Interviewer: What is the target?

Designer: It is the ribonuclease VapC from Actinomycetes, or possibly one domain of it.

Interviewer: And the site?

Designer: It is a surface of helices and loops, with greasy patches among charged residues. None of these binders has been made or assayed, so every structure and outcome is computed.

Interviewer: The target sequence is: MTLVDVGVWLAAVWGKHQHHEVAATWIDEHPGNLLFCRVTQTGLLRLLSNPSVMGSDVVTRSGAWRVFDQLLEDERISWVDEPMELEGVFRAVSAREDNSHKLWTDDYLAAFAQTASVELATLDRKLAARYPSVQVVTLGTGAH

The starting binder, a nanobody, is: EVQLVESGGGLVQAGGSLRLSCVASGIRFFGIAQAWYRQPPGNERDWVATIHLRRTKYADSVKGRFTVSRDNAKNTLYLQMNSLEPEDTATYYCWDDVRKIWGQGTLVTVSS

Computed backbone of the complex, before any changes:
């Protein structure tokens, strides 16, 4: 079972995305269940309806819902509710002495994956090192 | 300008094969929500096949004979039609459900 980051979902569904082939292939070939949570669902809907992200490929909010609904036609893909114990883990990973305002979603998804004992799939090469207690699957090449 | 353009239709003998193409211009296909429909002469437009990422679904009347696929590099949706029957005679349409747009249609005629 794998919780999939918004960046992976966007790359998989959007053919113009620079990582489309990597993400689409990984989704297509993945043997296990692929999970949405409320944060990744709303994150995807937001990005698909944002013209600054999508340019001329931008869709209406109804179009964004059609994208999400069509993803869930795949029986491997499901939406899952937040684990009961999440808040404790989320506070532990996020209550730090910095002002890194862009980490809130990553901290939440890492806490979700840790609490639910699932993998977290991402295109972000920094995520695995940031959350050593989470089994992070980084798509694409990780070589330096 | 956004449009879908089908090609590959024509006249074919029963038992033959055709490959239809649908090229998108002005946009790229999403990895999901593409379909083929057909409209037999004098009838309504019927669903044929759908592709979502790696998953395909088919109308019962075409299962095992038709295959839908997508080539993202070419921005093209395909329908491979094998073992064609006279009942497959129709205008075939490409459909993008995300944007609610139809292609122009391409006529397929299967003769006995």
């Amino acid at each position: 079972m794998t919780l999939v980051d918004v960046g992976v979902w966007l790359a998989a569904v959007w053919g113009k995305h620079q990582h489309h082939e990597v993400a689409a292939t990984w989704i297509d070939e993945h043997p296990g269940n692929l999970l949405f949570c409320r944060v990744t669902q709303t994150g995807l809907l937001r990005l698909l309806s944002n013209p600054s992200v999508m340019g001329s490929d931008v869709v209406t909010r109804s179009g964004a819902w059609r994208v999400f609904d069509q993803l869930l036609e795949d029986e491997r893909i499901s939406w899952v509710d937040e684990p009961m114990e999440l808040e404790g883990v989320f506070r532990a990973v996020s209550a730090r002495e910095d002002n890194s305002h862009k980490l809130w979603t990553d901290d939440y998804l890492a806490a979700f994956a840790q609490t639910a004992s699932v993998e977290l799939a991402t295109l972000d090469r920094k995520l695995a090192a940031r959350y050593p207690s989470v089994q992070v699957v980084t798509l694409g090449t990780g070589a330096h | 300008e956004v449009q879908l353009v089908e090609s590959g239709g024509g006249l074919v003998q029963a038992g033959g094969s055709l490959r239809l193409s649908c090229v998108a211009s002005g946009i790229r296909f999403f990895g999901i929500a593409q379909a083929w429909y057909r409209q037999p002469p004098g009838n309504e437009r019927d669903w044929v096949a759908t592709i979502h990422l790696r998953r395909t679904k088919y109308a019962d009347s075409v299962k095992g004979r038709f295959t839908v696929s997508r080539d993202n590099a070419k921005n093209t949706l395909y329908l491979q039609m094998n073992s064609l029957e006279p009942e497959d005679t129709a205008t075939y349409y490409c459909w993008d459900d995300v944007r609610k747009i139809w292609g122009q249609g391409t006529l397929v005629t299967v003769s006995s």

Numbering is sequential along each chain, with no antibody scheme. Each trial substitutes binder residues in the working design, the best so far, and is compared with it. What comes of Phe30 to Thr with Leu53 to Gly?

Designer: The pair is predicted to diminish binding, and no reliable pose emerges. Phe30, in CDR1, lies against the target's Val13, Trp14, Met54 and Val59, while Leu53, in CDR2, meets the target's Ile27. Both substitutions remove hydrophobic bulk, so either could be responsible.

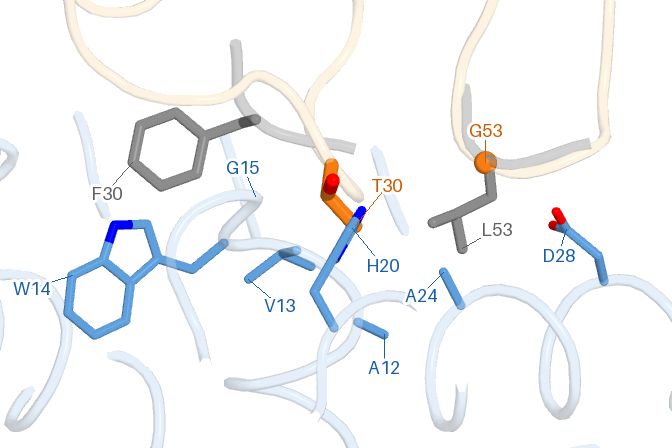
Phe30 to Thr and Leu53 to Gly, laid onto the earlier pose, with old side chains gray, new ones orange and target residues, including Val13, Trp14 and Asp28, blue. Throughout, dashed lines are the polar contacts of just the one model drawn; the text follows the consensus of the predictions, so the two can differ.

Interviewer: And Phe29 to Ile with Phe30 to Asn?

Designer: This too is predicted to diminish binding, with the placement uncertain. Phe29 only grazes the target's Gly15, so the likelier cause is a small polar amide replacing the well-packed Phe30 ring.

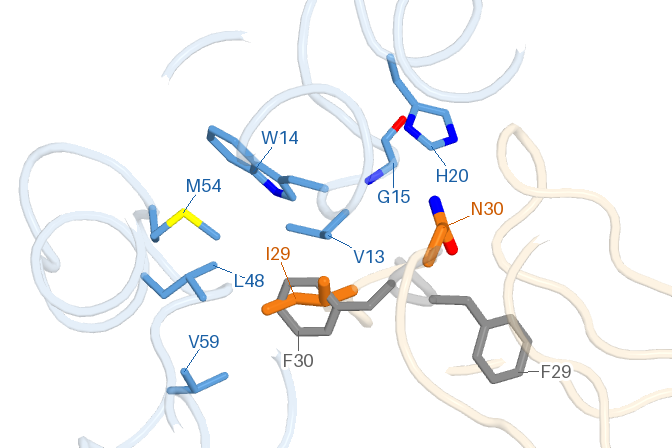
Phe29 to Ile and Phe30 to Asn near the target's Val13, Trp14, Gly15 and Met54.

Interviewer: What about Gly31 to Tyr with Arg99 to Tyr?

Designer: Together they are predicted to boost binding, and both enter the working design. Position 31 keeps its backbone hydrogen bond with the target's Val13 and adds a ring against Val13, His20 and Ala24. In CDR3, Tyr99 gives up a salt bridge with the target's Asp57 but still bonds to its backbone, and now rests on Val59. The added packing plausibly outweighs the lost charge pair.

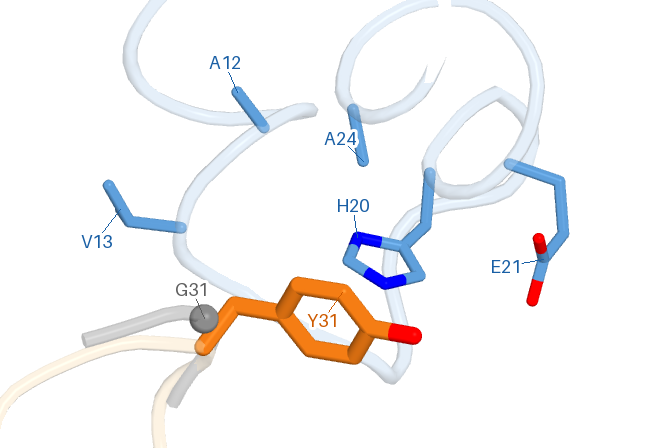
Gly31 to Tyr beside the target's Val13, His20 and Ala24.

Interviewer: Take Ile32 to Trp, Leu53 to Phe, Arg55 to Glu and Tyr99 to Thr.

Designer: The set is predicted to diminish binding and has no dependable pose. Tryptophan may be too large where Ile32 meets the target's Val67 and Gln70. Glu55 also brings negative charge toward the target's Asp74, and Thr99 lacks the ring that covered Val59. These effects cannot be separated.

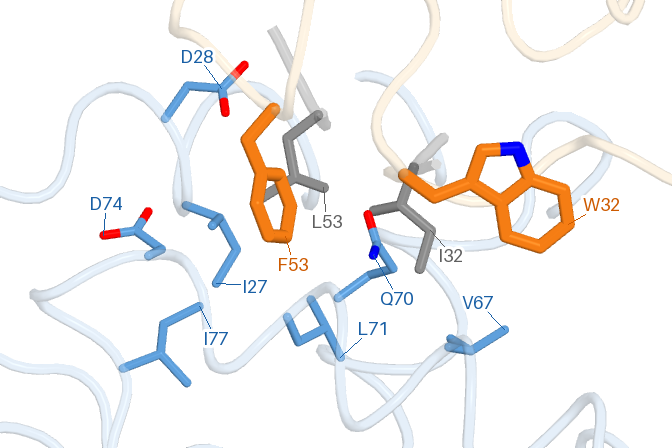
Ile32 to Trp and Leu53 to Phe near the target's Val67, Gln70, Leu71 and Asp74.

Interviewer: What does Arg28 to Asn do alone?

Designer: It is predicted to boost binding and is carried forward. Like arginine, asparagine touches the target's Lys16 and makes a backbone hydrogen bond to Asp57, but it also packs and bonds its side chain against that aspartate. Removing a positive charge beside Lys16 may help too.

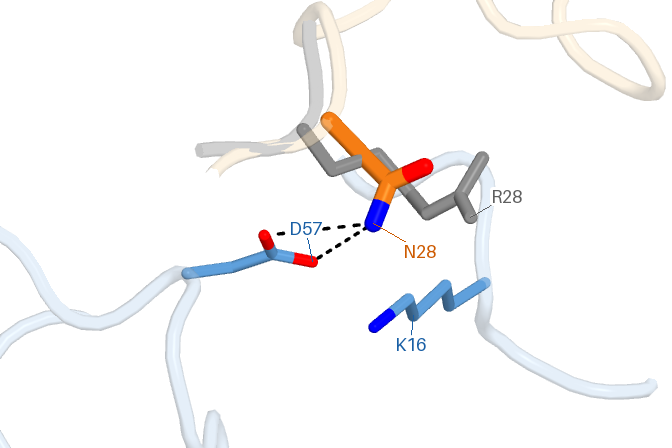
Arg28 to Asn with the target's Lys16 and Asp57.

Interviewer: Then Asn28 to Tyr with Ile32 to Leu?

Designer: A boost in binding is predicted, so both stay. Tyr28 drops the hydrogen bonds to the target's Asp57, but reaches Trp14 and bonds to the backbone of Gly15. Leu32 meets the same target residues as isoleucine: Val67, Gln70 and Leu71. The binder's Arg55, Asp97 and Tyr99 lose polar links, so the contacts do not clearly explain the gain.

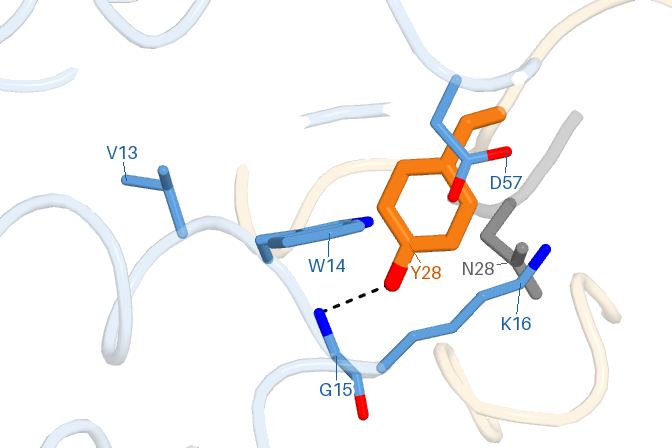
Asn28 to Tyr among the target's Trp14, Gly15, Lys16 and Asp57.

Interviewer: How about Phe29 to Leu with Phe30 to Arg?

Designer: They are predicted to diminish binding sharply. Phe30 fills a hydrophobic patch that now also includes the target's Leu48 and Val67, whereas Arg30 turns away to bond with His20. Leu29 picks up the target's Trp14, but Tyr31 loses its backbone bond with Val13. The patch probably cannot accommodate a charge.

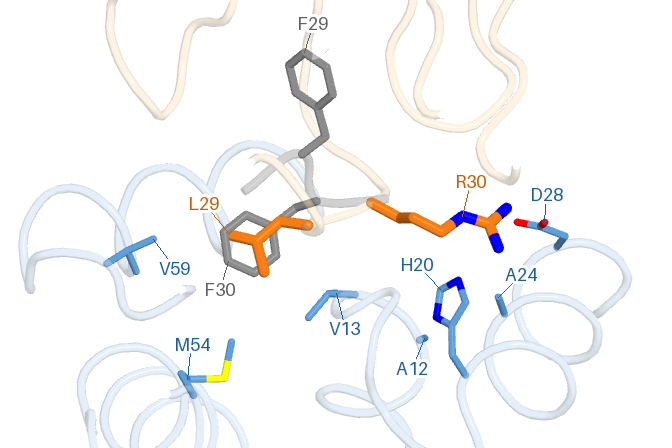
Phe29 to Leu and Phe30 to Arg near the target's Val13, His20, Met54 and Val59.

Interviewer: And Lys100 to Arg by itself?

Designer: Here the prediction is greatly diminished binding. Lysine only brushes the target's Arg66, while arginine presses against it, positive beside positive. Tyr28 also loses its bond to the target's Gly15, and Phe30 its contact with Val67, although Arg55 and Tyr99 regain polar links. Repulsion may contribute, but the contacts hardly explain so large a drop.

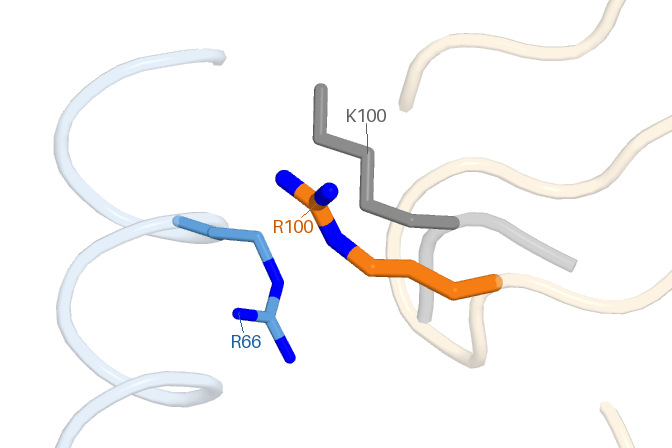
Lys100 to Arg beside the target's Arg66.

Interviewer: What about Ala33 to Arg, His52 to Leu and Lys100 to Arg together?

Designer: That combination is predicted to boost binding and becomes the working design. Arg33 keeps the backbone bond to the target's Gln70, packs against it and adds a salt bridge with Glu73. Leu52 trades a hydrogen bond to the Gln70 backbone for packing on Gln70 and Glu73. Arg100 still crowds the target's Arg66, so the other substitutions presumably offset any cost.

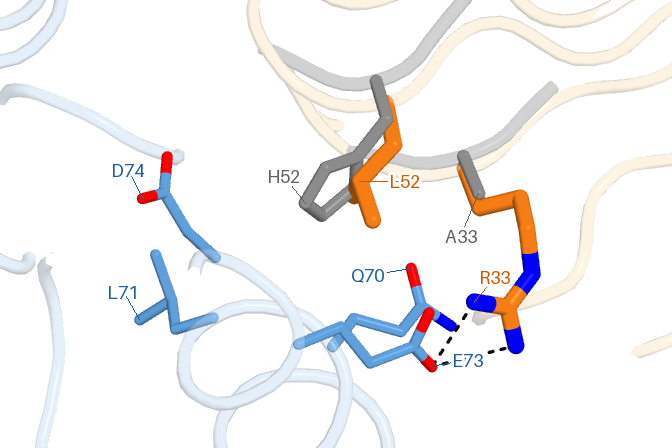
Ala33 to Arg and His52 to Leu by the target's Gln70 and Glu73.

Interviewer: Now Gly26 to Leu with Arg33 to His?

Designer: These are predicted to diminish binding substantially. His33 holds on to the target's Gln70 but loses the Glu73 salt bridge, as suits a shorter, mostly neutral side chain. Leu26 finds no lasting partner where glycine skimmed the target's Ser56, and the loss of glycine's flexibility could also matter.

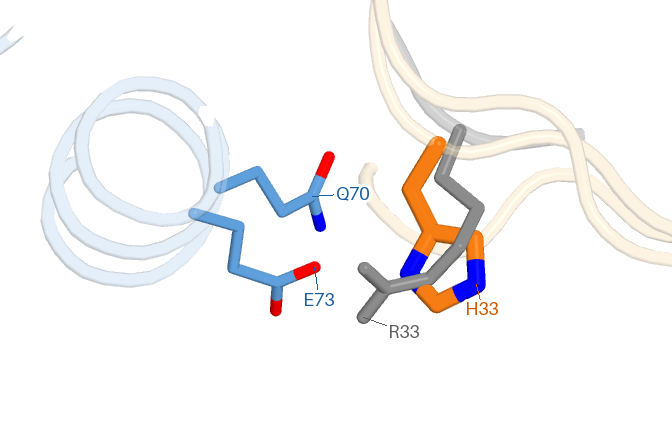
Arg33 to His with the target's Gln70 and Glu73.

Interviewer: And Gly26 to Ser, Ile27 to Glu and Arg33 to Asn?

Designer: Again, much diminished binding is predicted. Ser26 makes no stable contact, and Glu27 reaches the target's Lys16, but Asn33 loses both the Glu73 bridge and the backbone bond to Gln70. Phe30 and Tyr31 stop packing against the target's Val13. Arg33 looks valuable, although both trials replacing it also alter Gly26.

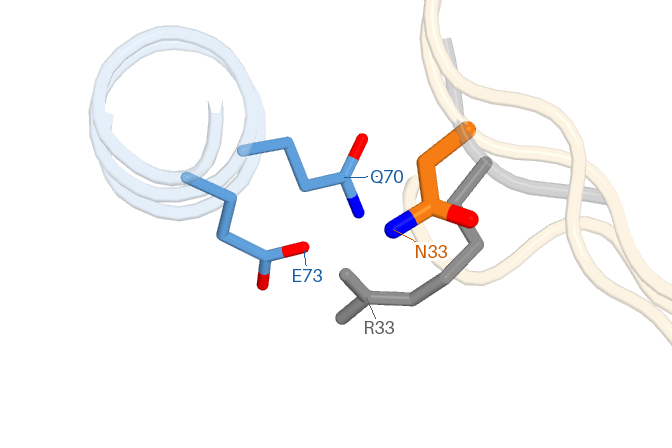
Arg33 to Asn with the target's Gln70 and Glu73.

Interviewer: What follows from Leu32 to Ser with Asp97 to Tyr?

Designer: They are predicted to diminish binding by a wide margin. Leu32 spans the target's Val13, Val67, Gln70 and Leu71, while serine offers only a hydrogen bond to Gln70. Tyr97 forfeits the aspartate's bonds to the target's Arg66 and Gln70. Lost packing and lost polar links probably both count.

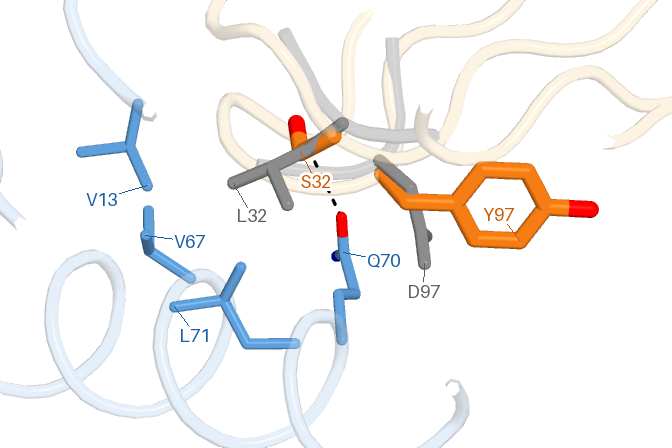
Leu32 to Ser and Asp97 to Tyr near the target's Val13, Val67, Gln70 and Leu71.

Interviewer: Consider Phe30 to Arg with Leu52 to Tyr.

Designer: The pair is predicted to diminish binding heavily, and the binder shifts. Arg30 leaves the hydrophobic patch for a salt bridge with the target's Asp28, Phe29 moves in, and Tyr31 loses its backbone bond with Val13. Tyr52 adds bonds to the backbone of the target's Gln70 and Leu71, but these apparently cannot repay the rearrangement of CDR1.

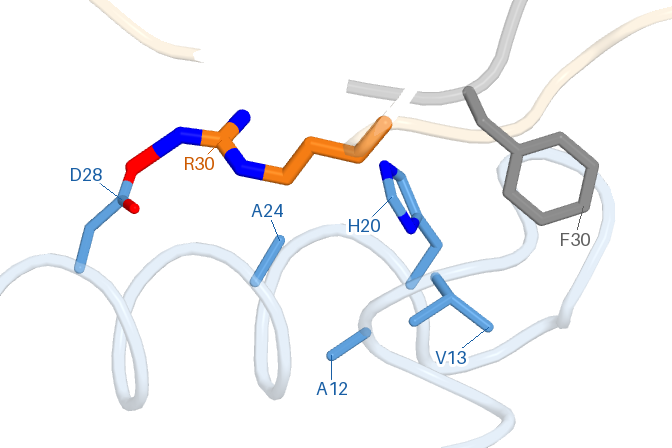
Phe30 to Arg near the target's Val13, His20, Ala24 and Asp28, with the old binder laid onto the new pose.

Interviewer: What of Phe29 to Tyr, Leu32 to Lys and Leu52 to Phe?

Designer: Binding is predicted to diminish steeply, again with a shifted pose. Lys32 abandons leucine's hydrophobic partners and scarcely reaches the target's Gln70. Tyr29 meets the target's Val13 as Phe30 leaves it, while Phe52 keeps the same neighbours as before. The charge at position 32 is the likeliest cause.

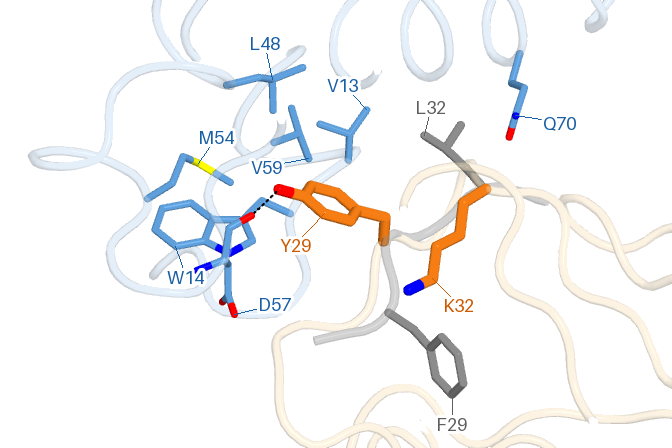
Phe29 to Tyr and Leu32 to Lys near the target's Val13, Trp14 and Gln70.

Interviewer: And Tyr31 to Arg, Leu52 to Arg, Asp97 to Asn and Tyr99 to Ile?

Designer: These are predicted to diminish binding severely, leaving no trustworthy pose. They replace residues that touch the target's Val13, His20, Asp28, Val59 and Gln70, across all three binding loops, so no single cause can be identified.

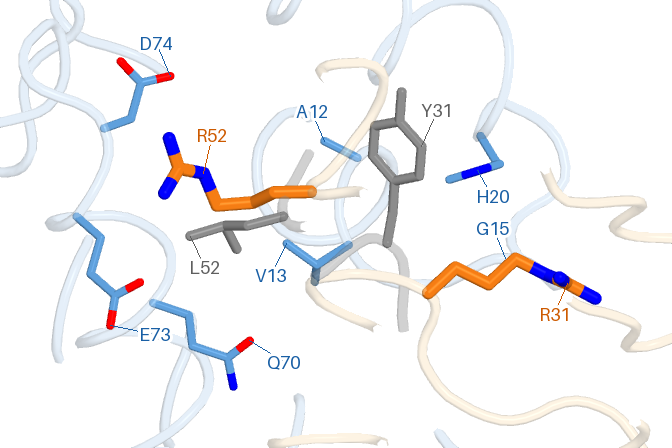
Tyr31 to Arg and Leu52 to Arg near the target's Val13, His20, Gln70 and Glu73.

Interviewer: How do Phe30 to Leu, Tyr31 to Gln and Arg55 to Tyr fare?

Designer: They are predicted to diminish binding. Leu30 touches only the target's Trp14, suggesting that hydrophobicity without the ring's size and shape is not enough. Gln31 keeps the target's Val13 and His20 but loses Ala24 and tyrosine's hydrogen bond to Asp28. Position 55 stays at the fringe.

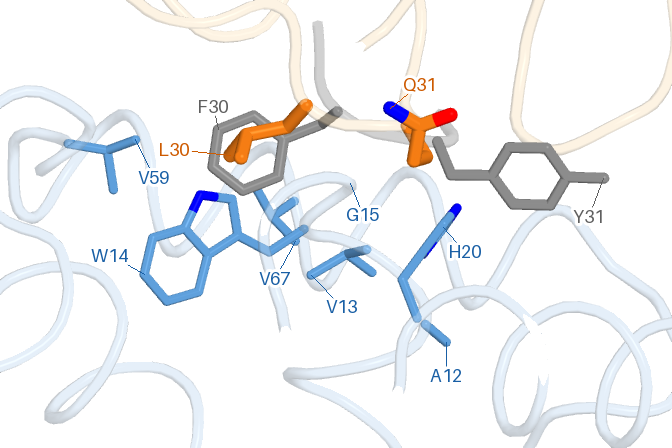
Phe30 to Leu and Tyr31 to Gln near the target's Val13, Trp14, His20 and Val59.

Interviewer: And Leu32 to Thr with Leu53 to Gly?

Designer: The prediction is strongly diminished binding. Thr32 merely skims the target's Val67 and Gln70, Gly53 loses leucine's contact with Asp74, and Phe30 slips off Val13. The smaller residues seem to leave the interface underfilled.

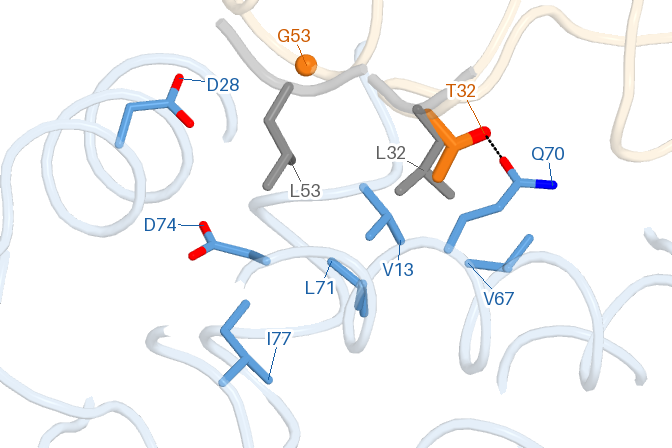
Leu32 to Thr and Leu53 to Gly near the target's Val13, Val67, Gln70 and Asp74.

Interviewer: What about Tyr28 to Ser, Phe29 to Tyr, Val98 to Ile and Arg100 to Leu?

Designer: This set is predicted to boost binding and is kept. Ser28 adds a side-chain hydrogen bond to the target's Asp57, as asparagine did, while Tyr29 makes little contact. Ile98 extends valine's packing from the target's Val67 to Arg66, and Leu100 lies against Arg66 without a like charge. Any of these may contribute.

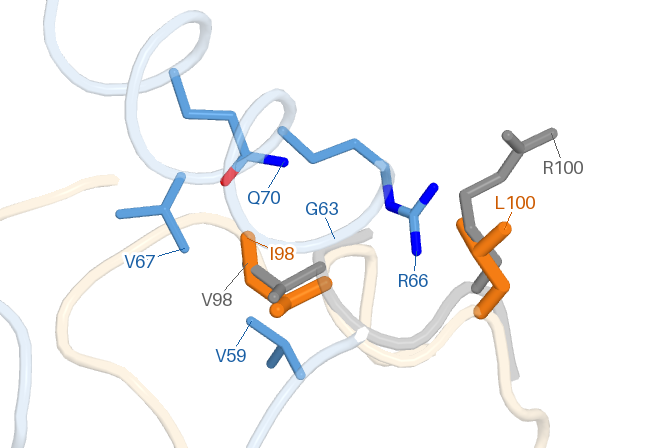
Val98 to Ile and Arg100 to Leu by the target's Arg66 and Val67.

Interviewer: Which design comes out best overall?

Designer: That one, which has a confidently modelled interface and is predicted to bind far better than the start. Its sequence is: EVQLVESGGGLVQAGGSLRLSCVASGISYFYLRQAWYRQPPGNERDWVATILLRRTKYADSVKGRFTVSRDNAKNTLYLQMNSLEPEDTATYYCWDDIYLIWGQGTLVTVSS

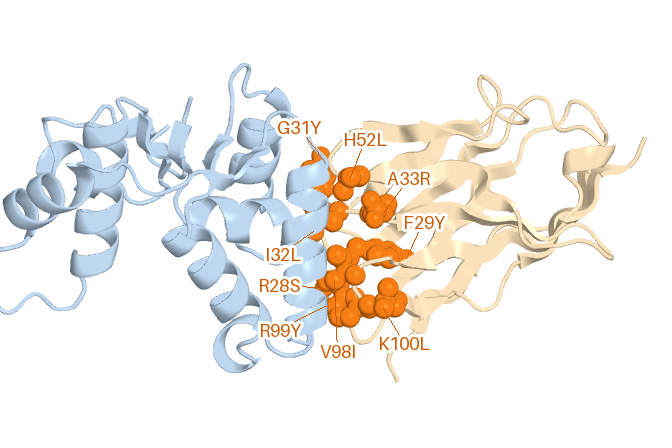
The final complex, with the target pale blue, the binder pale orange and side chains that differ from the start as orange spheres.

Interviewer: So what does this target want from a binder?

Designer: The predictions favor a core built on CDR1. Phe30 fills the patch formed by the target's Val13, Trp14, Leu48, Met54 and Val59. Tyr31 covers the target's His20 and Ala24 while its backbone pairs with Val13, and a medium aliphatic residue at 32 meets Val67 and Leu71.

Around that core, they favor a neutral hydrogen-bonding residue at 28 near the target's Asp57, Arg33 paired with Glu73, and Leu52 and Asp97 against Gln70. In CDR3, they also favor Tyr99 over the target's Val59 and aliphatic residues at 98 and 100 along Arg66.

They disfavor replacing Phe30, putting small polar, charged or very bulky residues at 32, and, less consistently, placing positive charge beside the target's Arg66. Most substitutions come in groups, so these preferences are largely inferences.